The target was a putative exported protein from Yersinia.

Target sequence: MAQPYAQEITRAQSLNLQKVGTVSAQVFGSPMDIEAEIKRRANASGAPYYLIIMMSDSVYPGIWYANALLYK

Starting antibody, with heavy (HC) and light (LC) chains each numbered sequentially: VH: EVQLVESGGGLVQPGGSLRLSCAASGFTFSNYAIHWVRQAPGKGLEWVARIRPSSGETRYADSVKGRFTISADTSKNTAYLQMNSLRAEDTAVYYCAKLIDIRDDDLSNVWGQGTLVTVSS VL: DIQMTQSPSSLSASVGDRVTITCRASQDISLKKNNGLAWYQQKPGKAPKLLIYWGDILESGVPSRFSGSGSGTDFTLTISSLQPEDFATYYCQQIKKLPWTFGQGTKVEIK

Modelled complex:
């Protein structure tokens, strides 16, 4: 099965994988907008899997920040 | 290698002033918040101040507001803590640190070795 | 401000023991996918060292015997099998809302 894009995984799924990096993003909008941007950055990294470990607009309402770990 | 190095600590009388420096290397200084955290002898950690060099945004703990000023010189990759109207309770080891922050895209955590400030007659 | 309260203030344990340190926030510090909490280790005369961030993510190079758990207001640092090098003071920190605040510390002494 060929997979040109990174797949979001769960914490449980990550336990058997090797961490290879991180990506972070910020966007104005909704939780869907930041999740989409994290996916775009994970795709650009070339890693097959990512796990979002932080998502928040607690600093500025409506401005979303996120971090994800990258796995292979 | 990411490094933070503090300097400028020393002995000062109550009411006096002192300027601490935090020299950064190994990362893009302007992109990340720089914090000062202090620890009085035998006590816990107390956050003091933060600057985001790219915007100049500053924040202070209530205990130092109006007396301390954090600043940054991006051309020198250096943050400063100007401490005025010093009191005995300001006696502490002062650390500069790059801490985990919701707004940062680098998840590294880096502390200097600390510089001692003693406020005593 | 969000106050962080650690328990116990100190403890004594033997090498090999399971050690549990708790941290309670005065307000909910949860985020969308995690919690705004970090754990630090500090040895005498040294700067604090990050162990765990976002509640349960182990920092690179930190031994797997360290783990973080909990959510909302109640959090736990666990050392599954205490080693001689784990003698230190441990601090929690909230990272949800300024000002950043630390717990008062927990000193772990080896019997």
């Amino acid at each position: 099965m060929a997979q040109p894009y990174a797949q979001e995984i769960t914490r449980a799924q990550s336990l058997n994988l090797q961490k290879v990096g991180t990506v972070s993003a910020q966007v104005f909008g909704s939780p869907m907008d930041i999740e989409a941007e994290i996916k775009r950055r994970a795709n650009a990294s070339g890693a097959p899997y990512y796990l979002i470990i932080m998502m928040s607009d607690s600093v500025y309402p409506g401005i979303w920040y996120a971090n994800a770990l990258l796995y292979k | 290698e990411v490094q933070l190095v503090e300097s400028g600590g020393g002995l000062v009388q109550p009411g006096g002033s002192l300027r601490l420096s935090c020299a950064a290397s190994g990362f893009t200084f302007s992109n990340y918040a720089i914090h000062w955290v202090r620890q009085a002898p035998g006590k816990g950690l107390e956050w003091v101040a933060r600057i985001r060099p790219s915007s100049g945004e500053t924040r202070y703990a209530d205990s130092v507001k109006g007396r301390f000023t954090i600043s940054a010189d991006t051309s020198k990759n250096t943050a400063y803590l100007q401490m005025n109207s010093l009191r005995a309770e300001d006696t502490a080891v002062y650390y500069c640190a790059k801490l985990i922050d919701i707004r940062d895209d680098d998840l590294s955590n880096v502390w200097g070795q600390g510089t001692l400030v003693t406020v005593s007659s | 401000d969000i106050q962080m309260t650690q328990s116990p203030s100190s403890l004594s344990a033997s090498v090999g023991d399971r050690v549990t340190i708790t941290c309670r926030a005065s307000q909910d510090i949860s985020l969308k996918k995690n919690n705004g909490l970090a754990w630090y280790q500090q040895k005498p005369g040294k700067a604090p060292k990050l162990l765990i961030y976002w509640g349960d993510i182990l920092e690179s190079g930190v031994p797997s015997r360290f783990s973080g758990s909990g959510s909302g207001t109640d959090f736990t640092l666990t050392i599954s099998s205490l080693q001689p090098e784990d003698f230190a003071t441990y601090y929690c920190q909230q990272i949800k809302k300024l000002p950043w605040t630390f717990g008062q510390g927990t000193k772990v002494e080896i019997k």

No binding was measured; all structures and outcomes here are computed predictions.

## Variant 1: HC R103K, LC N34I and LC Y53M

In our computational screen, HC R103K, LC N34I and LC Y53M together were predicted to weaken binding greatly. HC R103, in CDR-H3, had lain against target V59, Y60 and Y65 and hydrogen-bonded to Y60. LC N34, in CDR-L1, had hydrogen-bonded to the backbone of target I53, a residue also touched by framework LC Y53. The variant could not be placed reliably on the target, and no single change could be blamed.

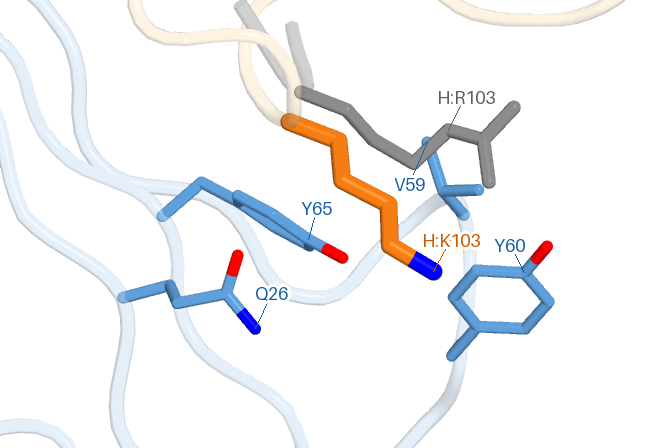
HC R103K, overlaid on the earlier pose near target V59, Y60 and Y65, with the old side chain gray, the new one orange and target residues blue. Here and below, any dashes link polar atoms that lie close in one sampled model; only those that persist from model to model count as bonds in the text.

## Variant 2: LC K32G, Y53F and I57V

LC K32G, Y53F and I57V made predicted binding weaker. LC K32, in CDR-L1, had rested on target P31, M55 and W64 and formed a backbone-to-backbone hydrogen bond with M55. Glycine, lacking a side chain, only grazed the target. LC F53 and V57 both still touched target I53, although the smaller valine missed L69. Lost packing at LC 32 was a plausible cause, but was not isolated.

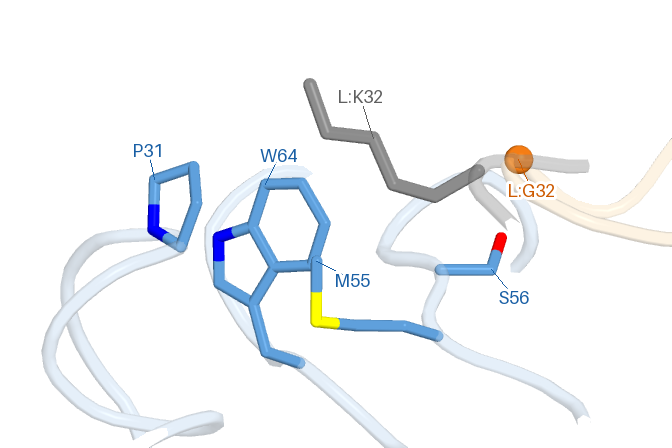
LC K32G beside target P31, M55 and W64.

## Variant 3: HC D104T, LC L31A and LC K33R

The expected effect of HC D104T, LC L31A and LC K33R on affinity was detrimental. HC T104 gained a hydrogen bond to target N67 involving the backbone, and LC R33 retained the lysine's salt bridges to target E8 and E35. However, LC A31 lost the leucine's contact with target S56, and neighboring LC K32 lost its backbone bond to M55. The changes together may have loosened CDR-L1.

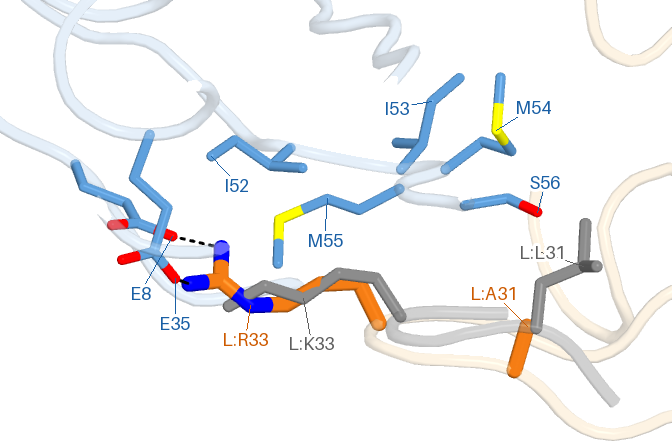
LC K33R and L31A near target E8, E35, M55 and S56.

## Variant 4: LC I57L

In our screen, LC I57L was predicted to weaken binding. The isoleucine, in CDR-L2, had touched target I53 and L69, whereas leucine reached only I53. Elsewhere, LC K32 lost contact with target W64, among other shifts. Because the two side chains are isomers, their different branching may have unsettled the surrounding fit.

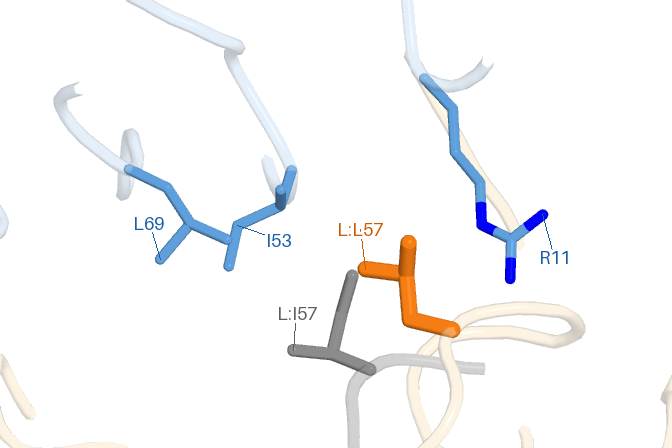
LC I57L with target R11, I53 and L69.

## Variant 5: LC L31T

LC L31T made modelled binding much weaker. Leucine had rested against target S56, on a strand, but with threonine no dependable pose emerged. Threonine is shorter, polar and branched close to the backbone, so it may have lacked the reach or shape this site needed. The starting antibody remained the working design.

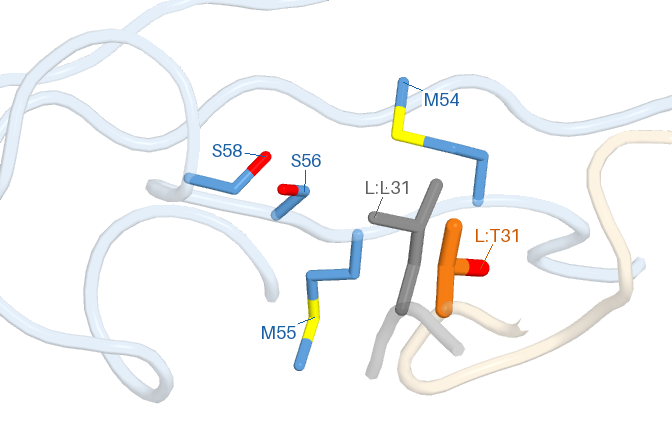
LC L31T near target M54, M55 and S56.

## Variant 6: LC I57E

The predicted effect of LC I57E on affinity was beneficial. Glutamate kept the contact with target I53 and, in place of the L69 contact, formed a salt bridge with R11 on a target helix. Nearby, LC K33 gained a backbone-to-backbone bond with target M55 while losing its bonds to R11 and E35. Charge pairing probably helped, although the CDR-L1 rearrangement could also have contributed. This variant became the working design.

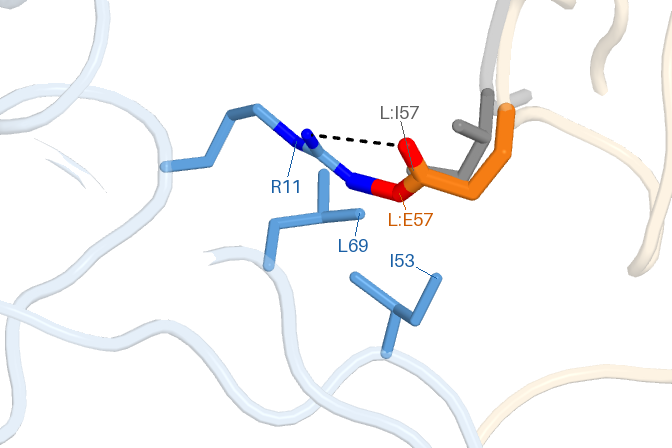
LC I57E with target R11, I53 and L69.

## Variant 7: LC K32R

Our screen predicted that LC K32R would leave binding essentially unchanged. Arginine reproduced the lysine's packing against target P31, M55 and W64 and its backbone bond to M55. Both side chains have long hydrocarbon stems, which probably served equally well here. The change was not kept.

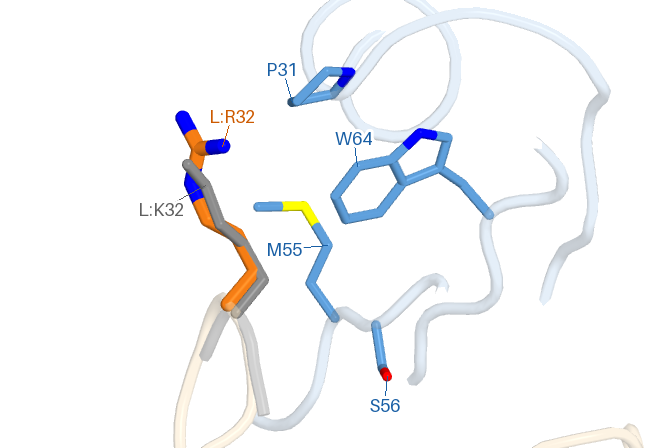
LC K32R against target P31, M55 and W64.

## Variant 8: LC N34Q

LC N34Q made computed binding far weaker. Asparagine had hydrogen-bonded to the backbone of target I53, whereas glutamine merely leaned against that residue. Glutamine carries the same amide on a chain one carbon longer. Since a strand's backbone has little freedom to move, the extra length probably put the amide out of position.

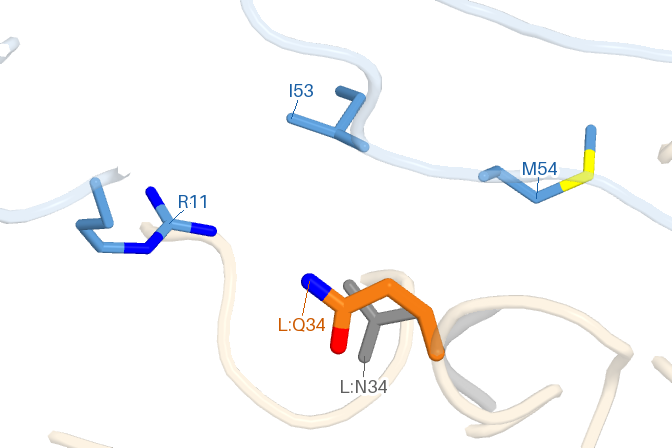
LC N34Q near target R11, I53 and M54.

## Variant 9: HC E57W, I102L and R103L

The expected effect of HC E57W, I102L and R103L on affinity was strongly detrimental. In CDR-H2, tryptophan only brushed target Y60, as glutamate had in the working design. HC L102 kept target V59 but traded Y65 for M54, while HC L103 kept the arginine's packing without its hydrogen bond to Y60. LC K32 also lost target P31. These modest shifts did not clearly explain so large a decline.

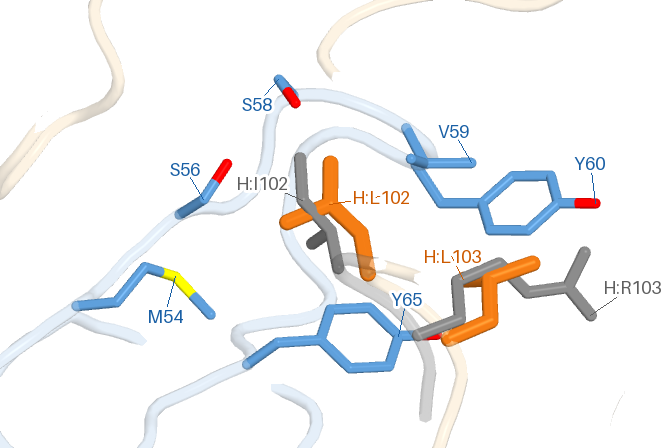
HC I102L and R103L near target M54, V59, Y60 and Y65.

## Variant 10: HC I102V

In our screen, HC I102V was predicted to weaken binding. Valine still touched target V59 and Y65 and also met M54, so the contacts did not account for the result. With one carbon fewer than isoleucine, it may have filled this hydrophobic patch less snugly.

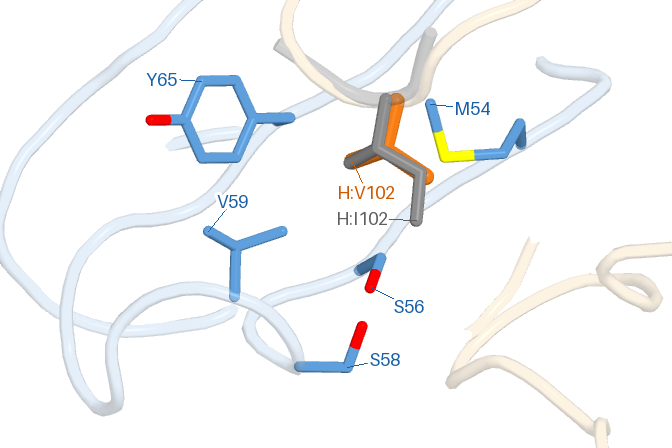
HC I102V among target M54, V59 and Y65.

## Variant 11: LC K32Y

LC K32Y made predicted binding stronger. Tyrosine touched the same target residues as lysine, P31, M55 and W64, and preserved the backbone bond to M55. A broad, rigid ring plausibly covered these proline, methionine and tryptophan surfaces better than the flexible stem of lysine or arginine. The change joined LC I57E in the working design.

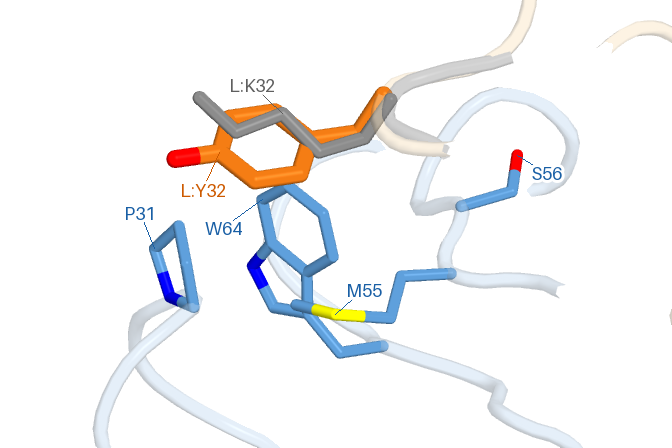
LC K32Y against target P31, M55 and W64.

## Variant 12: LC L31M, E57I and L98D

The modelled effect of LC L31M, E57I and L98D on affinity was beneficial. Methionine lay on target M54 and S56, as leucine had in the working design. Restoring LC I57 gave up the salt bridge to target R11 and a contact with L69, but kept I53. In CDR-L3, neither residue at LC 98 consistently touched the target, although nearby LC K96 gained contact with target S58.

The source of the gain was unclear, but the salt bridge from LC 57 was evidently dispensable in this combination. All three changes entered the working design.

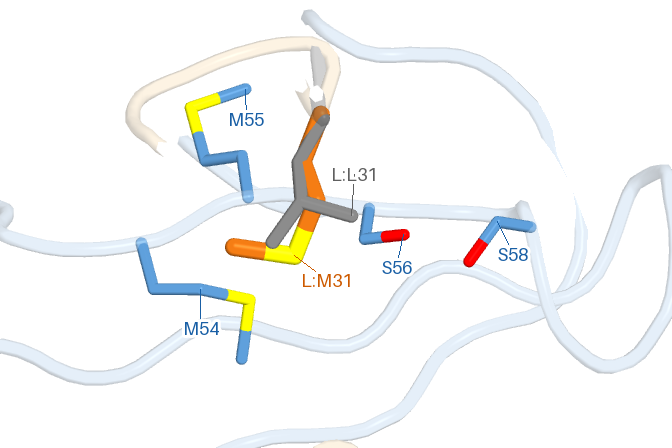
LC L31M near target M54, M55 and S56.

## Variant 13: HC R103Q

Our screen predicted that HC R103Q would leave binding about the same. Glutamine kept the arginine's packing on target V59 and Y65 and added a hydrogen bond to Y65, while LC K96 lost target S58. A positive charge therefore seemed unnecessary at HC 103. The working design retained arginine.

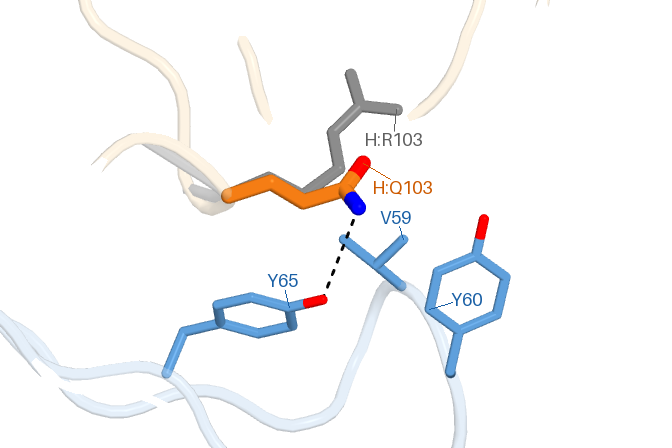
HC R103Q with target V59, Y60 and Y65.

## Variant 14: HC L107P

HC L107P made expected binding much weaker. Leucine, in CDR-H3, had covered the target strand residues T22 and N67, which proline scarcely reached. LC S60 also lost its hydrogen bond to target K19. Proline's ring has little reach and restricts the backbone, and either property could have spoiled the fit.

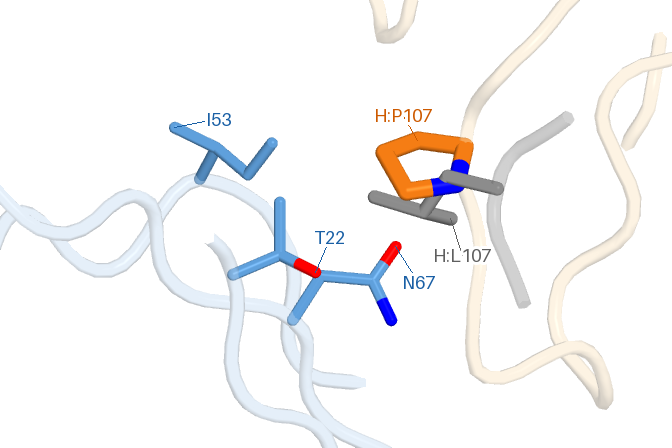
HC L107P near target T22, I53 and N67.

## Variant 15: LC M31V, Y32E and W54Y

The predicted effect of LC M31V, Y32E and W54Y on affinity was strongly detrimental. LC V31 made no lasting contact, and LC E32 lost the tyrosine's packing and its backbone bond to target M55. In CDR-L2, LC Y54 kept target I53 but lost the tryptophan's contact with M54 and hydrogen bond to N67. The antibody shifted, gaining hydrogen bonds to target R11 while HC I102 left V59 and Y65. Shrinking three interface side chains probably removed too much support, although their separate effects were unknown.

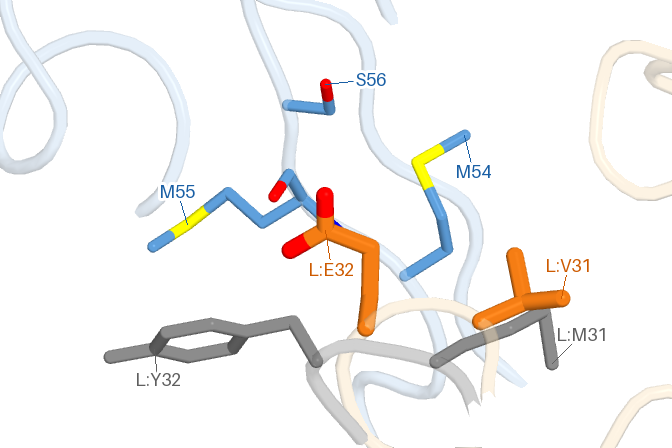
LC Y32E and M31V near target M54, M55 and S56, with the old binder overlaid on the new pose.

## What the predictions favor

Variant 12 was the best design, predicted to bind far better than the starting antibody and with a confidently modelled interface. It differed from the start by LC L31M, K32Y and L98D.

Final sequence: VH: EVQLVESGGGLVQPGGSLRLSCAASGFTFSNYAIHWVRQAPGKGLEWVARIRPSSGETRYADSVKGRFTISADTSKNTAYLQMNSLRAEDTAVYYCAKLIDIRDDDLSNVWGQGTLVTVSS VL: DIQMTQSPSSLSASVGDRVTITCRASQDISMYKNNGLAWYQQKPGKAPKLLIYWGDILESGVPSRFSGSGSGTDFTLTISSLQPEDFATYYCQQIKKDPWTFGQGTKVEIK

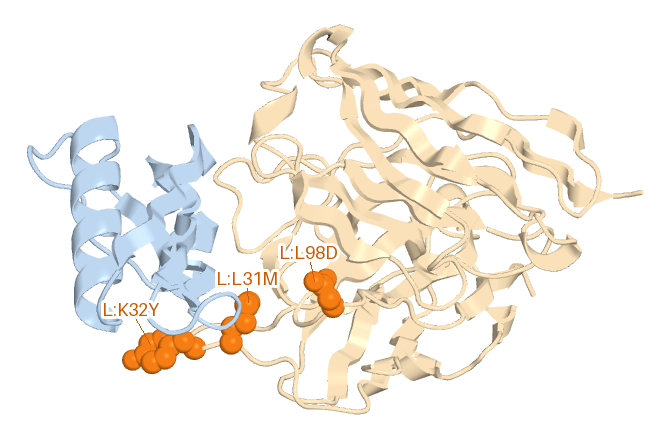
The final complex, with the target pale blue, the binder pale orange and side chains that differ from the start as orange spheres.

The predictions favored a binder that gripped the target strand from I52 to S56 with both hydrogen bonds and nonpolar packing. LC Y32 and K33 bonded to the backbone of target M55, and LC N34 to that of I53. Tyrosine was the best residue tried at LC 32, against target P31, M55 and W64, and a long nonpolar side chain, leucine or methionine, suited LC 31. LC Y53, W54 and I57 covered target I53, while LC D56 paired with target R11. Glutamate at LC 57 also helped in an earlier design.

On the heavy chain, the models preferred isoleucine at HC 102 against target M54, V59 and Y65, and leucine at HC 107 against T22 and N67. Arginine and glutamine served about equally at HC 103.

Single changes to avoid, by these predictions, were LC L31T, LC N34Q and HC L107P above all, followed by LC I57L and HC I102V. Glycine and glutamate at LC 32 were also suspect, although they appeared only alongside other changes.